Mutating an antibody Fv against a bacterial 2Fe-2S ferredoxin-type protein

The starting design was an antibody Fv with no reliably predicted position on its target, a bacterial 2Fe-2S ferredoxin-type domain-containing protein. All structures and outcomes here came from computational prediction, and nothing was measured in a laboratory.

Target: MAAELEAFQVTFLLPSGEQPTIPIGREEHIWDAASAAGIKLPAMCHQGYCLTCSARLVDGGEVDQTDSLVYYPEDRDAGFVLPCTGKPRSDLRLRTHQAKQMREFRKGRKLIAPYSWSEE

Starting design: VH: EVQLVQSGAEVKKPGSSVKVSCKASGGDFRYDIVSWVRQAPGQGLEWMGGIIIFAGKANYAQKFQGRVTITADESTSTAYMELSSLRSEDTAVYYCARSSIYTAFGAYQSWGQGTLVTVSS VL: NFMLTQPHSVSESPGKTVTISCTRSSGEISSNFVYWYQQRPGSAPTTVIYRDDKRPSGVPDRFSGSIDSSSNSASLTISGLKTEDEADYYCQSQGPRRPELVFGGGTKLTVL

Predicted complex (target, then binder):
Amino acid sequence: MAAELEAFQVTFLLPSGEQPTIPIGREEHIWDAASAAGIKLPAMCHQGYCLTCSARLVDGGEVDQTDSLVYYPEDRDAGFVLPCTGKPRSDLRLRTHQAKQMREFRKGRKLIAPYSWSEE
Amino acid sequence: EVQLVQSGAEVKKPGSSVKVSCKASGGDFRYDIVSWVRQAPGQGLEWMGGIIIFAGKANYAQKFQGRVTITADESTSTAYMELSSLRSEDTAVYYCARSSIYTAFGAYQSWGQGTLVTVSS
Amino acid sequence: NFMLTQPHSVSESPGKTVTISCTRSSGEISSNFVYWYQQRPGSAPTTVIYRDDKRPSGVPDRFSGSIDSSSNSASLTISGLKTEDEADYYCQSQGPRRPELVFGGGTKLTVL
């Protein structure tokens, strides 16, 4: 049981225009919780390096990205989130399907923009 | 094409450690992901862990957490897998396998030739 | 973690078609890409299908991959079987739990 039952309301701004909201626990990975609720999000590595799952915060918020293999402070400052390894630390509104945007952002700052199969 | 060449076969006693090397040629090693997969005699493939070279970050299967260490040396384009506290059931062929963070292919585009590690008294 | 279940063995005559299944025990098969590897005796594996249904350069078009969501499985289909196709075949997917990869148990294909 649990001390870890704290949950946050997470809204996904999907390309379709739909904006589903689900509760996601403090220790849950955002992508996994979305998948369990039937929300289809992109992913490939599930290890926080390939950028396929990339999303972007709309209204601020806090996400714990310490499980991510490649995540820079610049990414956090720009509001990028990798839902496959991210855990919520506040209520969130996430614009999904941001792989191209995050890759372009990293390239513009001379950060390594890891592989994304959808962009090759 | 990219090739992966592994170190030679080893015979080890129970309780010891083994360190297998995997030297890459071709491509850009910095942008490789090197995985280690083993195969016990007559058995299937089992993922042990992998390393993203430029990040220097290794990840391990839960079964091997605490016994396996995966490292890399960019200057020699070589990845390493060390398995400690060896038991007879660790007798297997150990493969390294390569993928790249920039390619269209999935997990493994190239495999090393395999390294037989035999654990016996 | 989930398991990927394959038949232990399949056999078929040269020129015929064989299908090898790969069934996921929990979660949806479509949640992660499926890869297929061929391993001939004494050799390292090689990739024959990546990202569900794509062939690497050099793999004959008689190898095809597919996904069936209703049975929660992936399939490798080999048409026009040749004796050189005799090998062990493994499916592989990325698990929902970071960072693990999951292999099927393998299928020995015999070409009679």
């Amino acid at each position: 049981m649990a001390a870890e039952l704290e949950a946050f309301q997470v809204t996904f701004l999907l390309p379709s225009g739909e904006q589903p909201t689900i509760p996601i626990g403090r220790e849950e990975h955002i992508w996994d919780a979305a998948s369990a609720a039937g929300i289809k999000l992109p992913a490939m590595c599930h290890q926080g390096y390939c950028l396929t799952c990339s999303a972007r915060l709309v209204d601020g918020g806090e996400v714990d990205q310490t499980d991510s293999l490649v995540y820079y402070p610049e990414d956090r400052d720009a509001g990028f989130v990798l839902p496959c390894t991210g855990k919520p630390r506040s209520d969130l509104r996430l614009r999904t399907h941001q792989a191209k945007q995050m890759r372009e952002f990293r390239k513009g700052r001379k950060l390594i923009a890891p592989y994304s199969w959808s962009e090759e | 094409e990219v090739q992966l060449v592994q170190s030679g076969a080893e015979v080890k006693k129970p309780g010891s450690s083994v360190k297998v090397s995997c030297k890459a040629s071709g491509g850009d090693f910095r942008y490789d992901i090197v995985s280690w997969v083993r195969q016990a005699p007559g058995q299937g493939l089992e993922w042990m862990g992998g390393i993203i070279i430029f990040a220097g970050k290794a990840n391990y299967a839960q079964k091997f957490q605490g016994r396996v260490t995966i490292t890399a040396d960019e200057s020699t384009s070589t990845a390493y897998m060390e398995l400690s506290s060896l038991r007879s059931e660790d007798t297997a062929v150990y493969y390294c396998a390569r993928s790249s963070i920039y390619t269209a292919f999935g997990a493994y585009q190239s495999w090393g030739q395999g390294t037989l590690v035999t654990v016996s008294s | 973690n989930f398991m990927l279940t394959q038949p232990h063995s399949v056999s078929e005559s040269p020129g015929k078609t064989v299908t090898i299944s790969c069934t996921r025990s929990s979660g949806e098969i479509s949640s992660n890409f499926v890869y297929w590897y061929q391993q001939r005796p004494g050799s390292a594996p090689t990739t024959v299908i990546y990202r569900d249904d794509k062939r690497p350069s050099g793999v004959p078009d008689r190898f095809s991959g597919s996904i069936d969501s209703s049975s929660n499985s992936a399939s490798l289909t080999i048409s026009g079987l040749k004796t050189e196709d005799e090998a062990d075949y493994y499916c592989q997917s990325q698990g929902p739990r970071r960072p693990e990869l999951v292999f099927g148990g393998g299928t020995k294909l015999t070409v009679l």

Antibody residues are marked HC (heavy chain) or LC (light chain) and numbered sequentially along each chain. Each round was compared with the working design, the best one up to that point.

1. LC R98G, in CDR-L3, was predicted to be tolerated, leaving the ranking about the same. It removed a long, positively charged side chain, but neither version settled on the target clearly enough for contacts to be read. The mutation was not kept.

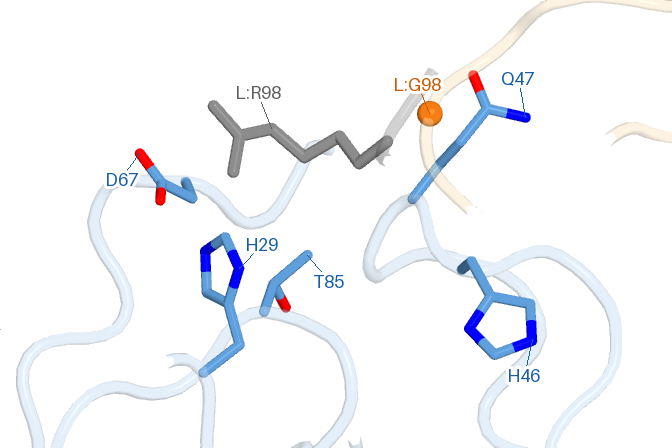
LC R98G near target H29, H46, Q47, D67 and T85, with the old side chain gray, the new residue orange and the target's residues blue. The close-ups each come from a single predicted structure, whose polar contacts are dashed; some don't hold up in repeat predictions, and the text doesn't count them.

2. LC R51T + LC R98Y ranked lower. The pair replaced arginines in CDR-L2 and CDR-L3 with uncharged residues. The placement remained uncertain, so no contact explained the decline, and the starting design stayed.

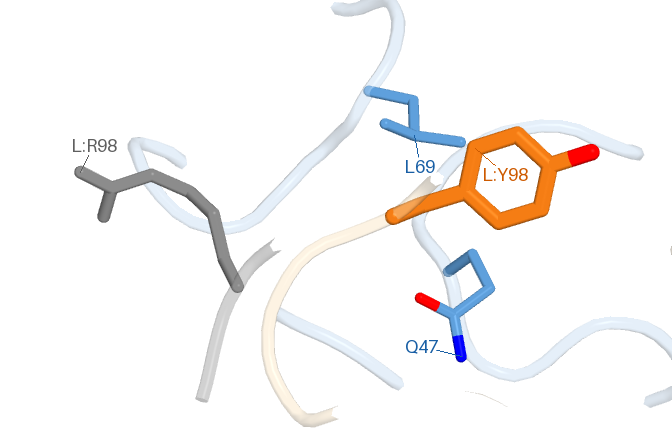
LC R98Y near target Q47 and L69, with the old antibody superimposed on the new pose.

3. LC P96R left predicted affinity essentially unchanged. Exchanging a rigid CDR-L3 proline for a flexible, charged arginine still gave no dependable complex, and the mutation was set aside.

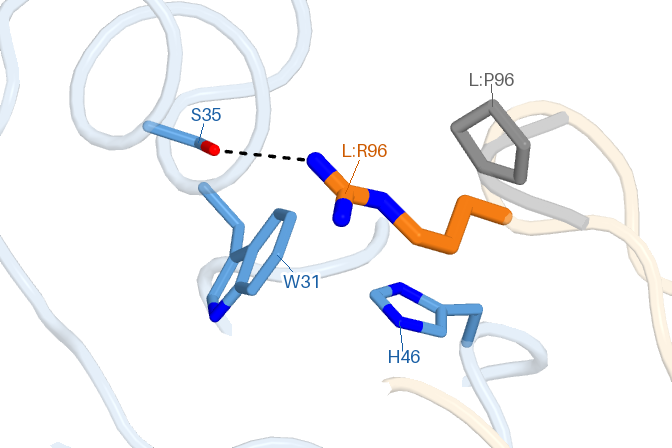
LC P96R beside target W31, S35 and H46.

4. HC N59L + HC S100T was predicted to be damaging. One mutation made a CDR-H2 position hydrophobic, and the other added a methyl group in CDR-H3. With no trustworthy interface to inspect, the cause was unclear. Both were dropped.

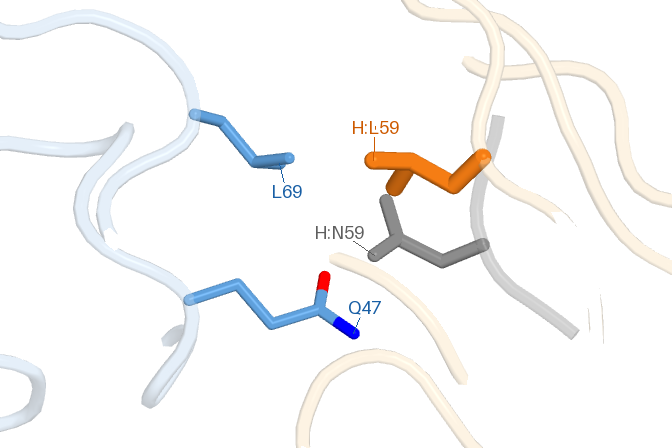
HC N59L beside target Q47 and L69.

5. With HC G106N + LC P96I, the modelled interaction got stronger, and this became the working design. The Fv now had a defined position on a surface made mostly of target loops. HC N106, in CDR-H3, grazed target C45 and Y49, while LC I96 made no consistent contact. Replacing a glycine and a proline changes the shapes a backbone can adopt, so the benefit may have come from loop conformation, although neither mutation could be credited alone.

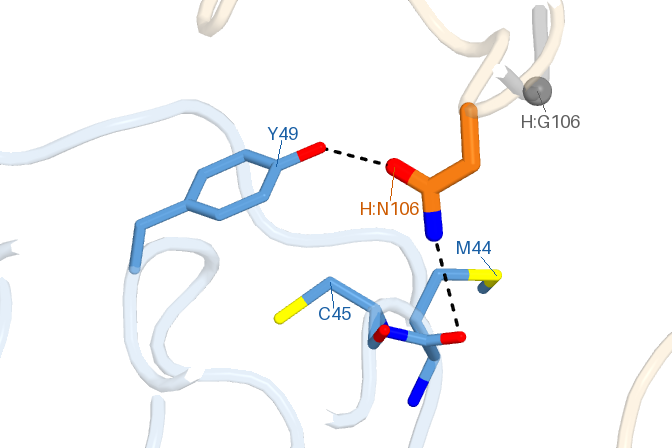
HC G106N near target M44, C45 and Y49, with the old antibody superimposed on the new pose.

6. The LC R98F variant was predicted to bind more weakly and was discarded. In the working design, LC R98 lay against target H29 and H46, hydrogen-bonded to H46 and formed a salt bridge with D32. Phenylalanine can supply neither polar interaction, and the placement became uncertain again. Losing this arginine had probably cost little in round 1 because there was no settled interface for it to support.

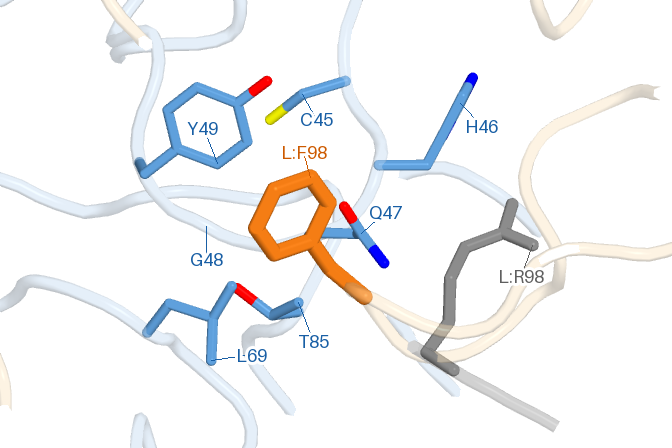
LC R98F near target C45, H46, Q47 and Y49, with the variant superimposed on the earlier design's pose.

7. Predicted affinity was lower for HC R30L + HC A55I + LC P99Q, and none was retained. Beforehand, HC R30 in CDR-H1 had no lasting contact, HC A55 in CDR-H2 brushed target L69 and V70, and LC P99 in CDR-L3 rested on target Q47 and hydrogen-bonded to it through its own backbone. The variant could not be placed reliably. Crowding by isoleucine or loosening of CDR-L3 could have been responsible, but the effects were not separated.

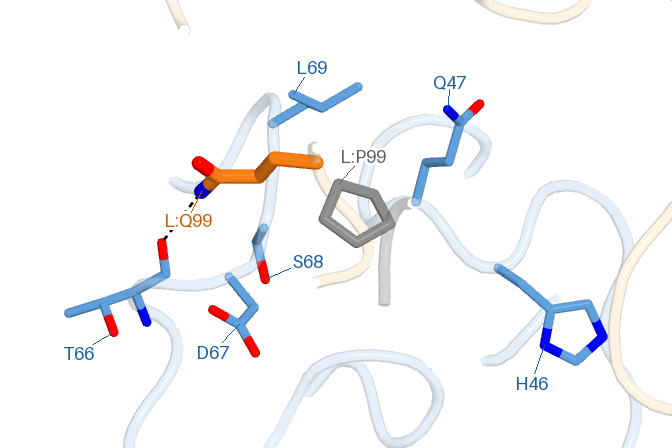
LC P99Q among target H46, Q47 and T66 to L69.

8. LC N32Y gave a design predicted to bind far more tightly, and it was carried forward. This CDR-L1 asparagine had hydrogen-bonded to target H46, whereas tyrosine packed against both W31 and H46. Its broad ring probably suited these two aromatic side chains. Elsewhere, HC N59 and LC Q94 gained hydrogen bonds to target Q47, and LC R98 gained one to the backbone of target H46, although LC P99 lost its packing on Q47. Giving up a hydrogen bond had apparently allowed a better fit across the site.

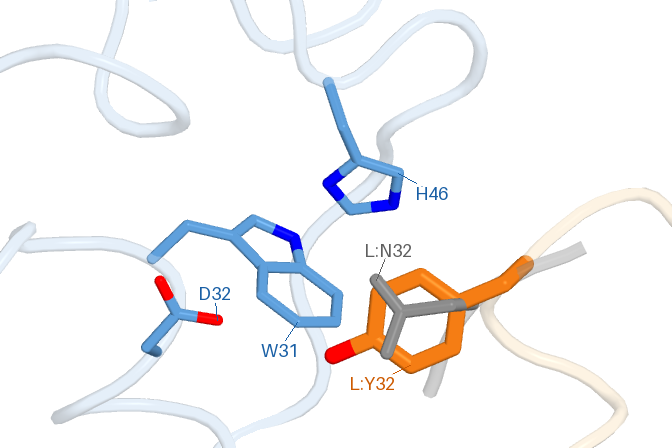
LC N32Y beside target W31, D32 and H46.

9. HC N59E + LC E28D ranked far lower and was rejected. HC E59 still touched target L69 but lacked the asparagine's hydrogen bond to Q47. In CDR-L1, LC D28 lost the salt bridge that glutamate had made with target K40, plausibly because aspartate has the same charge but a shorter reach. Also lost were hydrogen bonds from HC K57 to the target T66 backbone and from HC N106 to target Y49, along with HC F105 packing on target M44. Either mutation, or both, may have caused the decline.

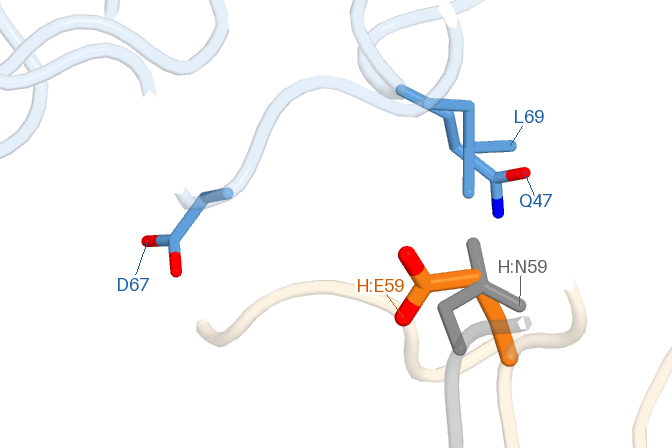
HC N59E beside target Q47, D67 and L69.

10. LC G95P was predicted to be highly damaging, so glycine stayed. Neither residue made steady contact with the target, yet LC Y32 came away from target W31, and the hydrogen bonds from HC K57 to the target T66 backbone and HC N106 to target Y49 disappeared. Renewed packing of LC P99 on target Q47 did not compensate. Proline's restricted backbone probably reshaped CDR-L3 and disturbed how both chains sat.

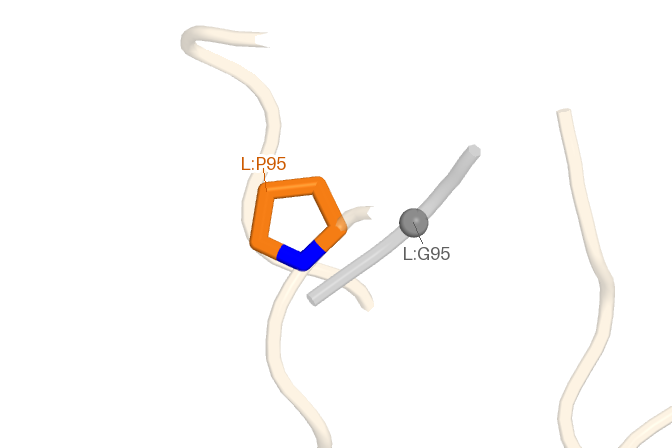
LC G95P, with the old antibody superimposed on the new pose and no target residue near enough to draw.

11. The modelled interaction got much weaker with HC F54M + LC R51Y, and the pair was abandoned. In CDR-H2, HC F54 had spanned target V70 and I112, while methionine reached only I112. LC Y51 packed against and hydrogen-bonded to target Y115, where arginine had made no regular contact. The Fv shifted: HC I101 traded target P114 for Y49 and I112, HC F105 met target L69, and HC K57 and HC N59 lost their hydrogen bonds to target T66 and Q47. The new contacts seemingly failed to repay those disrupted, though each mutation's share was unknown.

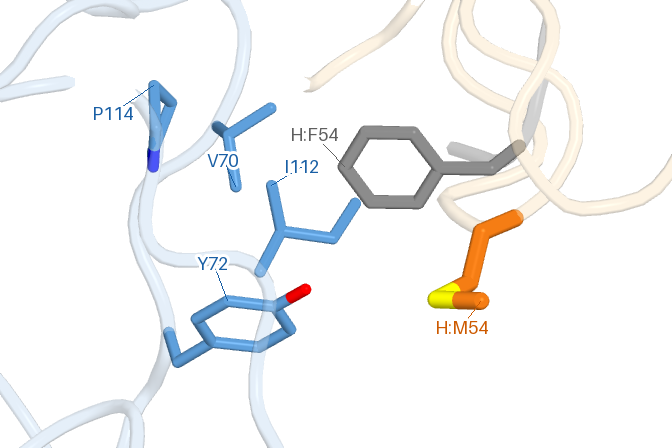
HC F54M among target V70, Y72, I112 and P114.

12. HC F105K + LC F33P + LC Q94N was predicted to be advantageous, and all three entered the working design. In CDR-H3, HC F105 had lain on target M44 and used its backbone to hydrogen-bond to Y49; lysine instead lay against target E119 and formed a salt bridge. LC P33, in CDR-L1, preserved the contact with target M44. LC N94, in CDR-L3, stayed against target H46 but hydrogen-bonded to the C45 backbone rather than to Q47. The Fv moved, bringing HC Y31 onto target W117 and HC I101 onto target Y115, the latter pair with a hydrogen bond between backbones. Engaging the target's C-terminal stretch may have outweighed the loss of bonds from HC K57 to target T66 and HC N106 to target Y49, but no mutation was tested singly.

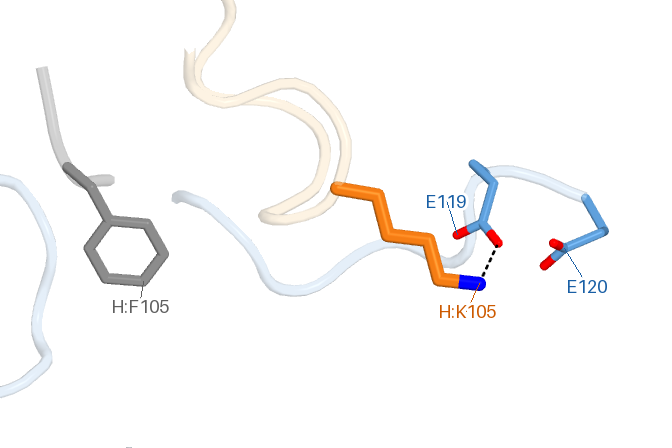
HC F105K near target E119 and E120, with the old antibody superimposed on the new pose.

13. HC A104P made predicted affinity far lower and was not adopted. The alanine had only skimmed target Y115, and proline had no stable contact. Its CDR-H3 neighbours lost more: HC I101 no longer packed against target Y115, nor HC T103 and HC K105 against target E119. Proline probably bent the loop away from the shape those contacts required.

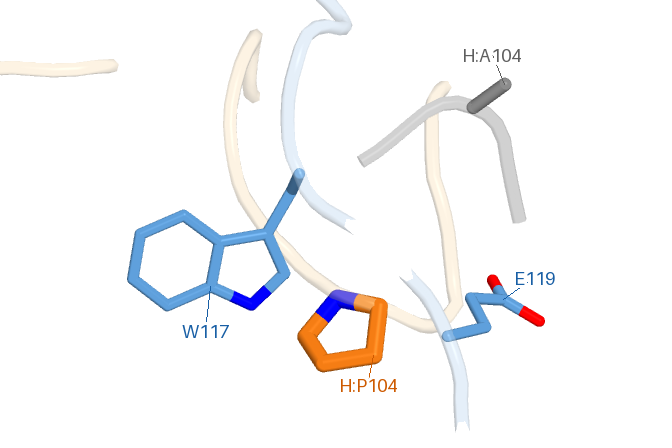
HC A104P near target W117 and E119, with the old antibody superimposed on the new pose.

14. LC Y32K ranked much lower, and tyrosine was retained. Lysine hydrogen-bonded to the backbone of target M44 but gave up the packing on W31 and H46. The salt bridges from LC E28 to target K40 and HC K105 to target E119 also vanished, as did the contact of HC T103 with E119. Together with round 8, this suggested that a ring served this position better than the hydrogen bond offered by asparagine or lysine.

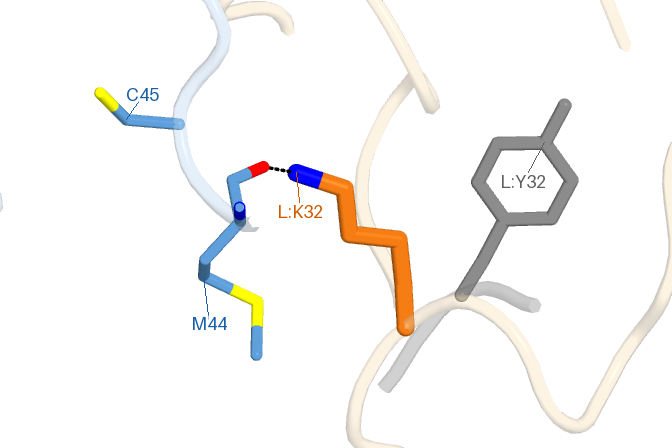
LC Y32K near target M44 and C45, with the old antibody superimposed on the new pose.

The best design overall came from round 12 and ranked far higher than the start. It carried HC F105K + HC G106N + LC N32Y + LC F33P + LC Q94N + LC P96I, and its interface was predicted with confidence.

Final design: VH: EVQLVQSGAEVKKPGSSVKVSCKASGGDFRYDIVSWVRQAPGQGLEWMGGIIIFAGKANYAQKFQGRVTITADESTSTAYMELSSLRSEDTAVYYCARSSIYTAKNAYQSWGQGTLVTVSS VL: NFMLTQPHSVSESPGKTVTISCTRSSGEISSYPVYWYQQRPGSAPTTVIYRDDKRPSGVPDRFSGSIDSSSNSASLTISGLKTEDEADYYCQSNGIRRPELVFGGGTKLTVL

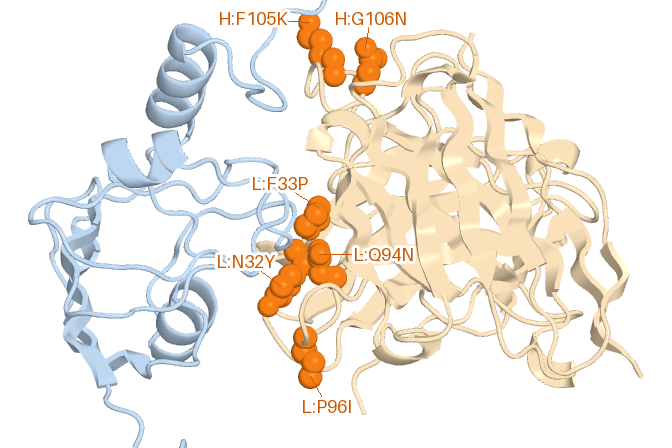
The whole final complex, with the target pale blue, the antibody pale orange and the side chains that differ from the start as orange spheres.

Against this target, the predictions favor a light chain that grips the region around target H46. The clearest evidence, from single mutations, supports tyrosine at LC 32 against target W31 and H46, and arginine at LC 98 for target D32 and H46. The modelled contacts also suggest glutamate at LC 28 to reach target K40, asparagine at LC 94 for the target C45 backbone, and LC P99 and HC N59 to hold target Q47.

On the heavy chain, the predictions favor hydrophobic side chains (HC I33, I52 and F54) over target Y49, L69, V70 and I112. They also favor a CDR-H3 that follows the target's C-terminal stretch, with HC I101 and Y102 pairing backbones with target Y115 and W117, and a positive charge at HC 105 facing target E119. These preferences rest on contacts and combined mutations, so they are less certain. The changes to avoid are replacing the LC 32 ring with a flexible polar side chain, making LC 98 aromatic, and placing proline at LC 95 or HC 104, where small residues with little contact of their own appear to let the loops fit.